# Shaping a minibinder against a DUF4145 protein

The target is a DUF4145 domain-containing protein from Mycolicibacterium. Its site combines helices and loops, with hydrophobic side chains among charged and polar ones.

Target sequence: MPDDVLELYREASSVADVSPRSAAALLRTALEVLTRNHLGQSGVSLNDAIGNLVKDRQLSVKLQQAMDVLRITGNDYVHPREVQLDDSAKEASAMFDLLNIIVDRLIVEPQRIAQLYADLPESKRQQVERRDG

Starting minibinder, 85 residues: SIPFVFLIAFIKIVENPGLSLAEKIAALQRMREDARGYLRANEEVERTSTSPEERERARRNVLQFRAFIELVEENIEELRAEEAA

The predicted pose of the binder on its target:
Amino acid sequence: MPDDVLELYREASSVADVSPRSAAALLRTALEVLTRNHLGQSGVSLNDAIGNLVKDRQLSVKLQQAMDVLRITGNDYVHPREVQLDDSAKEASAMFDLLNIIVDRLIVEPQRIAQLYADLPESKRQQVERRDG
Amino acid sequence: SIPFVFLIAFIKIVENPGLSLAEKIAALQRMREDARGYLRANEEVERTSTSPEERERARRNVLQFRAFIELVEENIEELRAEEAA
Repeated sequence: MPDDVLELYREASSVADVSPRSAAALLRTALEVLTRNHLGQSGVSLNDAIGNLVKDRQLSVKLQQAMDVLRITGNDYVHPREVQLDDSAKEASAMFDLLNIIVDRLIVEPQRIAQLYADLPESKRQQVERRDG
Repeated sequence: SIPFVFLIAFIKIVENPGLSLAEKIAALQRMREDARGYLRANEEVERTSTSPEERERARRNVLQFRAFIELVEENIEELRAEEAA
């Protein structure tokens, strides 16, 4: 997780029990920083950024299908409701989960795959020298 | 929004490698029943509210919960087919 996003994530986690609404606001900011600064979505709203990332199929097929349900009616993926007090903890928890899914799929997983492939040439050279490695 | 909460919970269930097929099916069945409750509540608001704004929000919620329930039912069916194979 990028340091600027991680700082906001930790702050949101520290207040989540006391103020789920404050945690949700911090997580919205963390998602904006993540999408804008690390996923190439500068100059667009958070909802448009999430829609673009889902459309590019960089996220899982199941996540794409789920987010398409929200788009059927033109509703925002992430927005405050008029009455949020009784559901604010659930919304904060869902926003933590969304942030972790996006970071895992679009930052962590690609870095791990790139590292695995970077390690492969050494293993391959040893196999060729030993005939069968 | 409550549909957003349901959709994220759905993802956590279907993509969790720590859940068995039976556990995923049971969790999705529970989620479907909860969503049906919200669907019925919004259908009632759509029928009875005197606020045009409130009726429009309820109508949008009804459309979203219907689509979500269909998605959940498709996934239950897929998982049952995998379990039988």

All structures here are computed models, and every outcome is a prediction drawn from them rather than a measurement. Each mutant is made from, and compared with, the current lead, the best binder so far.

## Helix 1 and its polar edge

How does p.Glu15Leu/p.Tyr38Arg/p.Arg57Glu/p.Glu78Ala compare with the starting design?

Result: Predicted affinity decreases sharply. In the lead, binder Glu15 hydrogen-bonds to target Ser60 and pairs with target Arg105, while binder Glu78 pairs with target Lys62. Losing both carboxylates may be costly, but the mutant has no reliable pose to inspect.

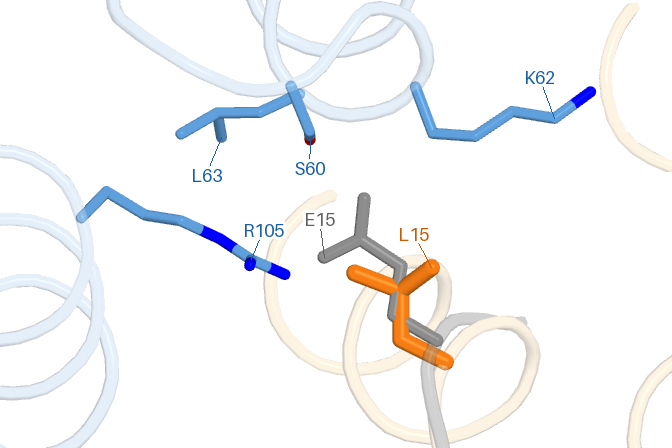
p.Glu15Leu overlaid on the earlier pose, with the old side chain gray, the new one orange, and target Ser60, Lys62 and Arg105 blue. Throughout, dashed lines are the polar contacts of just the one model drawn; the text follows the consensus of the predictions, so the two can differ.

What follows from p.Val5Met/p.Ile8Arg/p.Glu15Phe/p.Leu71Met?

Result: This mutant is expected to be a much weaker binder, and its placement is uncertain. Binder Ile8 lies against target Ala94, Asp97 and Leu98, a partly nonpolar patch that may resist arginine. The other mutations could also contribute.

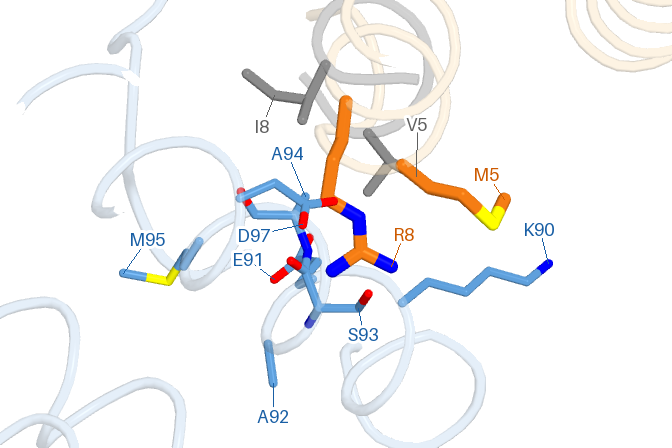
p.Ile8Arg/p.Val5Met overlaid on the earlier pose, near target Lys90, Glu91, Ala94 and Asp97.

What does p.Pro3Val/p.Glu15Asp do?

Result: Predicted affinity is about unchanged, and the lead stays. Binder Asp15 keeps the hydrogen bond to target Ser60 but loses the salt bridge to Arg105, suggesting that the bridge is dispensable. Binder position 3 only grazes the target either way.

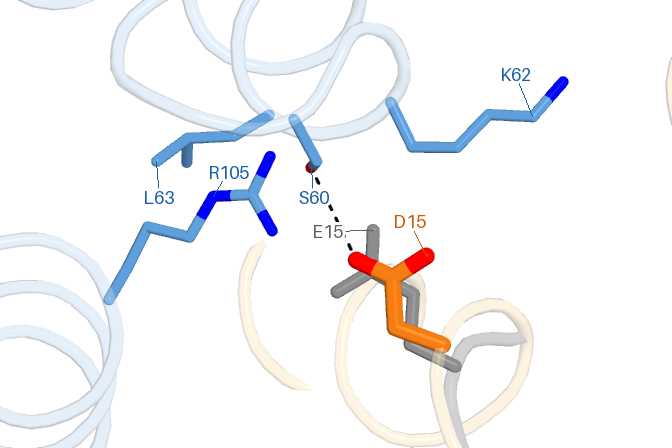
p.Glu15Asp beside target Ser60, Lys62 and Arg105.

## Helix 1 and the hydrophobic patch

How does p.Phe4Lys/p.Phe10Trp/p.Glu15His/p.Ala67Leu fare?

Result: It is predicted to bind far worse, with no dependable pose. Binder Phe4 nestles among target Leu70, Val78, Ala94, Met95 and Leu98, where burying a charged lysine is probably unfavorable.

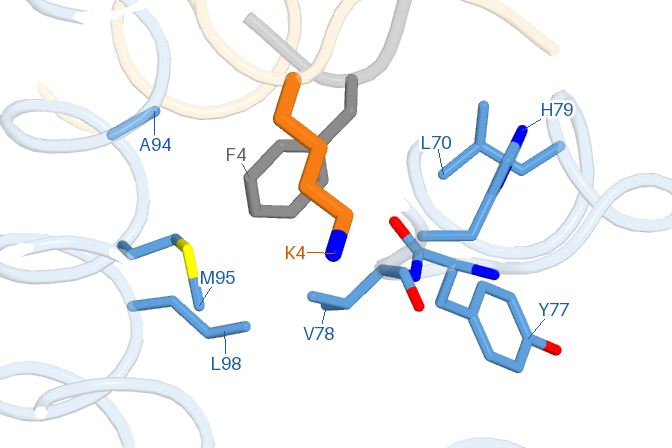
p.Phe4Lys overlaid on the earlier pose, among target Leu70, Val78, Met95 and Leu98.

What happens with p.Ile2Val/p.Glu15Phe?

Result: Predicted affinity decreases greatly, and no clear pose emerges. Valine shortens a binder loop residue that touches target Asp87, while phenylalanine cannot hydrogen-bond to target Ser60. The latter loss is a plausible cause, though not isolated.

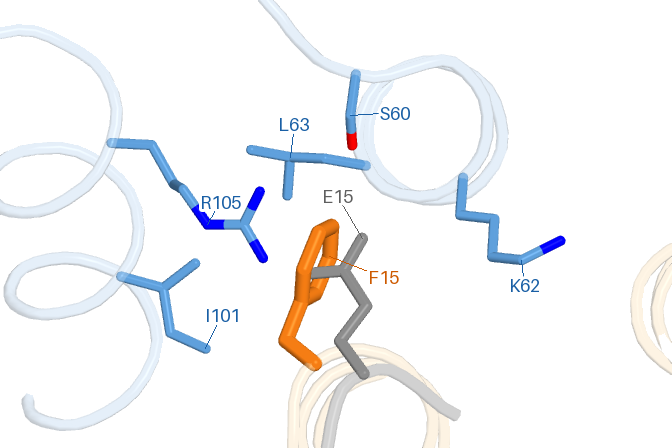
p.Glu15Phe near target Ser60, Lys62 and Arg105.

What is the effect of p.Leu7Ala/p.Ile8Lys/p.Gln64Gly/p.Phe68Tyr?

Result: A much weaker binder is expected, with uncertain placement. In the lead, binder Leu7 covers target Ala66, Val69 and Leu70, and binder Gln64 hydrogen-bonds to target Thr73 and the Leu70 backbone. Trimming both while adding charge at position 8 may strip away too much support.

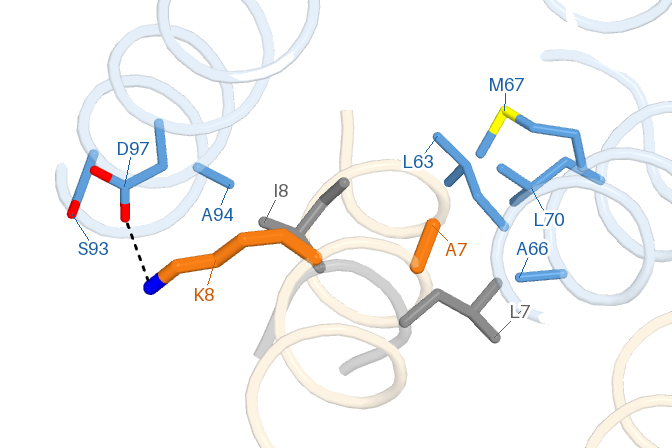
p.Ile8Lys/p.Leu7Ala with target Ala66, Leu70, Ala94 and Asp97.

Where does p.Ile8Met/p.Tyr38Gln stand?

Result: It is predicted to bind better and becomes the current lead. Binder Met8 touches target Ala94, Asp97 and Leu98 just as isoleucine does, while position 38 in helix 2 loses a marginal contact with target Lys90. Flexible methionine may fit more comfortably, but the contacts do not explain the gain.

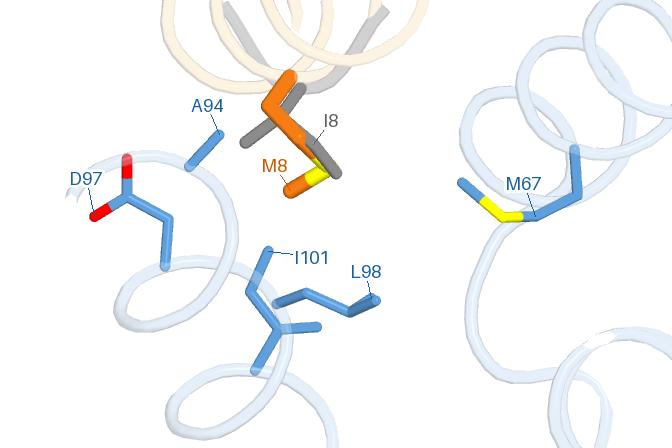
p.Ile8Met against target Ala94, Asp97 and Leu98.

What comes of p.Phe4Tyr/p.Ile11Arg/p.Phe68Tyr/p.Leu71Gln?

Result: Predicted affinity decreases steeply, leaving no trustworthy pose. Every mutation adds polarity. Arginine may be especially awkward, since binder Ile11 rests against target Leu63, Ala66 and the positively charged Lys62.

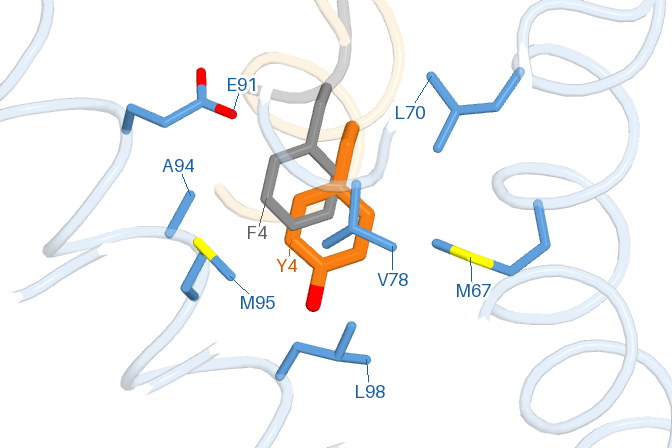
p.Phe4Tyr overlaid on the earlier pose, near target Leu70, Val78 and Leu98.

How does the lead respond to p.Lys12Arg/p.Glu15Arg?

Result: The mutant is predicted to bind much worse and cannot be placed reliably. Arginine could preserve the salt bridge from binder position 12 to target Asp97. At position 15, however, it reverses the charge beside target Arg105, which probably causes repulsion.

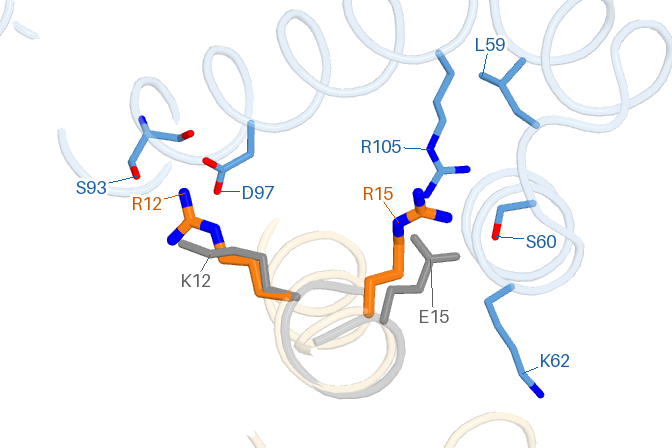
p.Glu15Arg/p.Lys12Arg overlaid on the earlier pose, near target Ser60, Asp97 and Arg105.

What about p.Phe10Gln/p.Ile11Phe?

Result: This is expected to be a far weaker binder, with no settled pose. Binder Phe10 only brushes target Lys62, so crowding by the new ring at position 11, beside target Leu63 and Ala66, seems the likelier explanation.

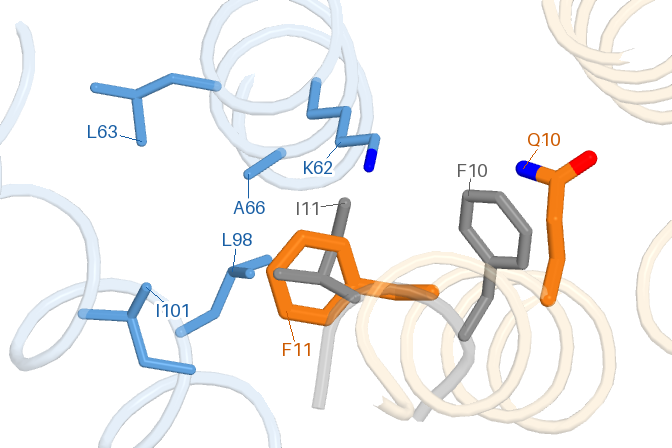
p.Ile11Phe/p.Phe10Gln beside target Lys62, Leu63 and Ala66.

## The face formed by helices 1 and 3

How does p.Val14Ile/p.Leu71Phe compare?

Result: Predicted affinity holds roughly level, so neither mutation is kept. Binder position 14 still touches target Lys62, and Phe71 reaches beyond target Gln65 to Ala66 and Val69. Losses elsewhere, including binder Phe4 against target Leu70, may offset the added packing.

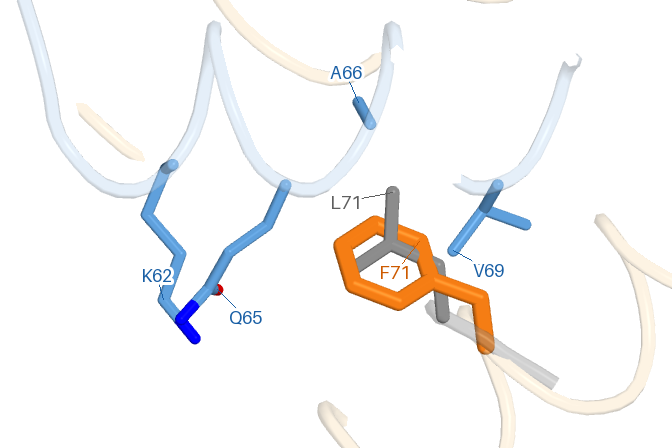
p.Leu71Phe with target Gln65, Ala66 and Val69.

What does p.Leu7Pro/p.Ile11Ala/p.Gln64Lys/p.Glu83Leu do?

Result: Predicted affinity increases, and all four mutations enter the current lead. The pose shifts: binder Pro7 trades target Val69 for Met67 and Ile72, and binder Ala11 keeps target Lys62 and Leu63 but releases Ala66. Binder Lys64 gives up glutamine's hydrogen bonds, lies along target Leu70 and Arg71, and bonds to the Asp76 backbone. Binder Leu83 makes no lasting contact.

Smaller side chains on helix 1 may permit this reseating, which brings binder Phe4 against target Asn47 and Ile50. No single mutation can take the credit.

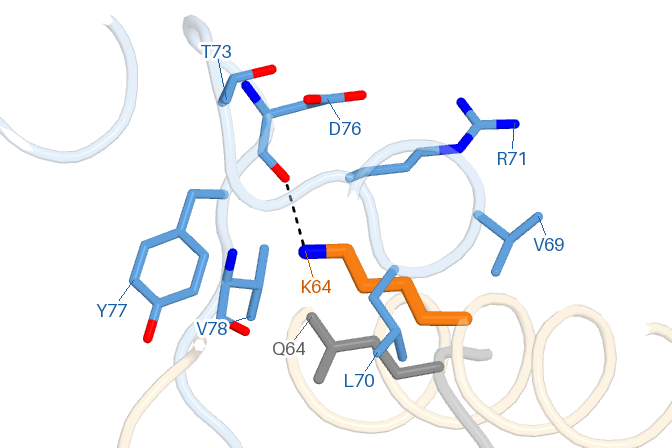
p.Gln64Lys near target Leu70, Arg71, Thr73 and Asp76.

What follows from p.Ala11Leu/p.Val45Ala?

Result: The mutant is predicted to bind far worse. Binder Leu11 retains target Leu63 but loses Lys62, and binder position 45 lets go of target Arg81. The pose moves, drawing binder Phe4 off target Asn47 and Ile72. Extra bulk at 11, lost packing at 45, or both could be responsible.

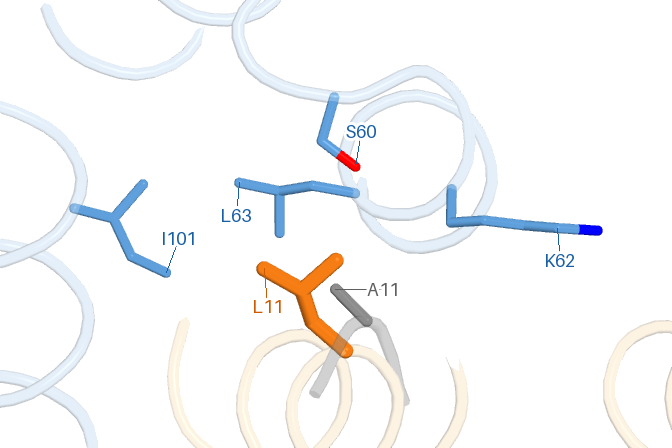
p.Ala11Leu beside target Ser60, Lys62 and Leu63.

How does p.Phe4Tyr/p.Lys12Ile/p.Lys64Pro/p.Phe68Met fare?

Result: Predicted affinity decreases sharply. In a shifted pose, binder Tyr4 keeps only target Ile50 and Met67, and binder Met68 keeps target Leu70 but loses Ala66 and Val69. Isoleucine cannot form the salt bridge to target Asp97, nor can proline donate a hydrogen bond to target Asp76. These losses probably add up.

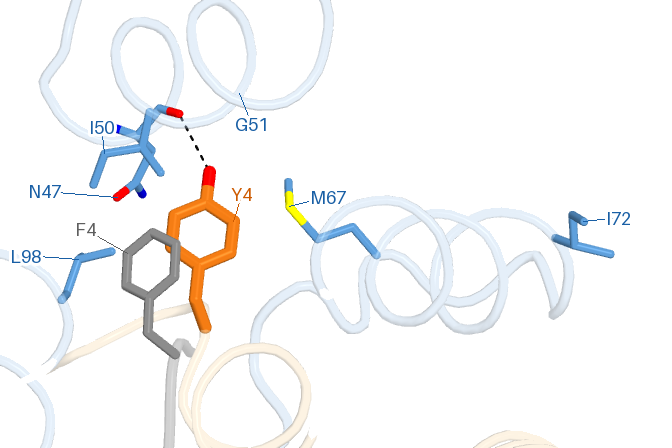
p.Phe4Tyr among target Asn47, Ile50, Met67 and Ile72.

## Helix 3 and the target loop

What happens with p.Phe10Ile/p.Ala41Arg/p.Arg57Leu/p.Lys64Arg?

Result: A much weaker binder is expected, and its pose is unresolved. In the lead, binder Phe10 rests on target Lys62 and Ala66, and binder Arg57 on target Val78. Both contacts may suffer, and arginine at 64 may not reproduce lysine's fit against the target loop despite sharing its charge.

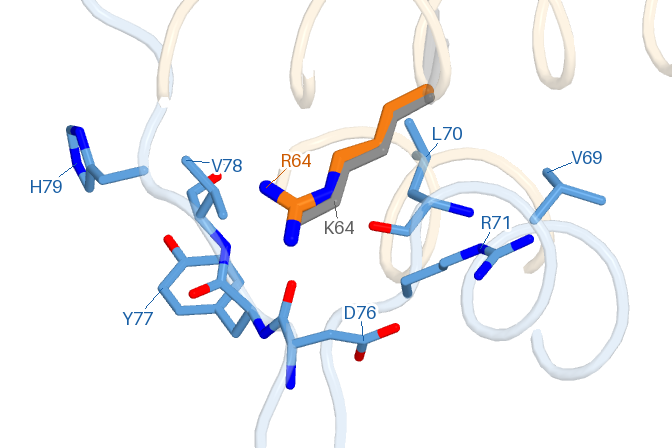
p.Lys64Arg overlaid on the earlier pose, near target Leu70, Arg71 and Asp76.

What is the effect of p.Lys64Gln/p.Phe65Leu?

Result: It is predicted to bind worse. As the pose shifts, binder Gln64 hydrogen-bonds to the backbone of target Leu70 instead of Asp76, and binder Leu65 loses phenylalanine's contacts with target Leu70 and Pro80. Either change could loosen the hold on the loop.

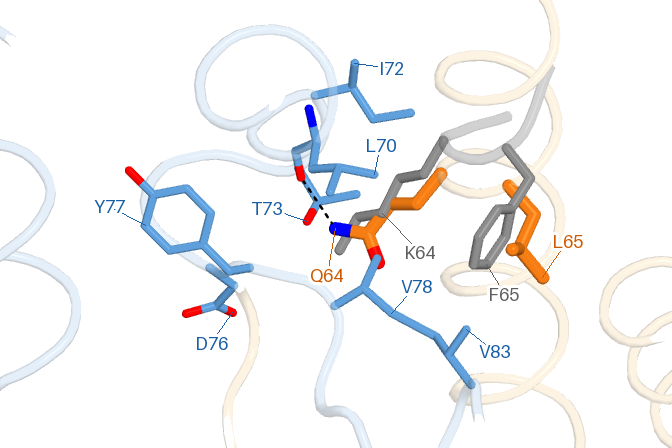
p.Lys64Gln/p.Phe65Leu near target Leu70, Asp76 and Val78.

## The whole interface

The best design carries p.Leu7Pro/p.Ile8Met/p.Ile11Ala/p.Tyr38Gln/p.Gln64Lys/p.Glu83Leu. It is expected to be a far stronger binder than the start, and its interface is modeled with confidence.

Final sequence: SIPFVFPMAFAKIVENPGLSLAEKIAALQRMREDARGQLRANEEVERTSTSPEERERARRNVLKFRAFIELVEENIEELRAELAA

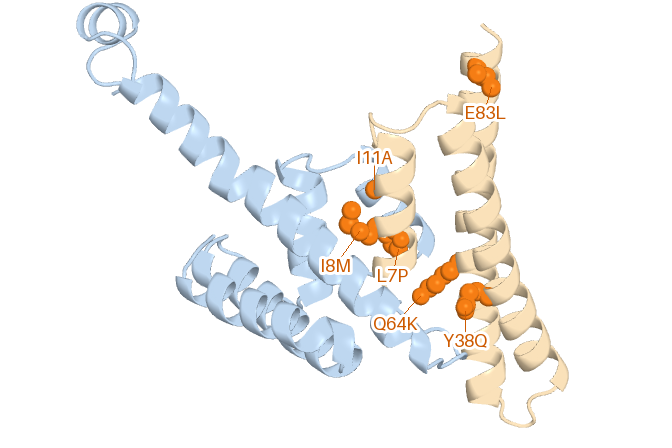
The final complex, with the target pale blue, the binder pale orange, and side chains that differ from the start as orange spheres.

The predictions favor a nonpolar center on binder helix 1: Phe4 against target Ile50, Met67, Ile72 and Leu98, compact residues at binder positions 7 and 11, and methionine at 8 against target Ala94 and Leu98. At the edge, they favor binder Lys12 paired with target Asp97, and an acidic residue at 15 that hydrogen-bonds to target Ser60. On helix 3, they favor binder Lys64 reaching the target loop backbone, with aromatic rings at 65 and 68 covering target Leu70.

They disfavor charge or added polarity at binder position 4, positive charge at 8, large side chains at 11, nonacidic residues at 15, and replacement of Lys64. Because every mutant combines mutations, these preferences remain inferences.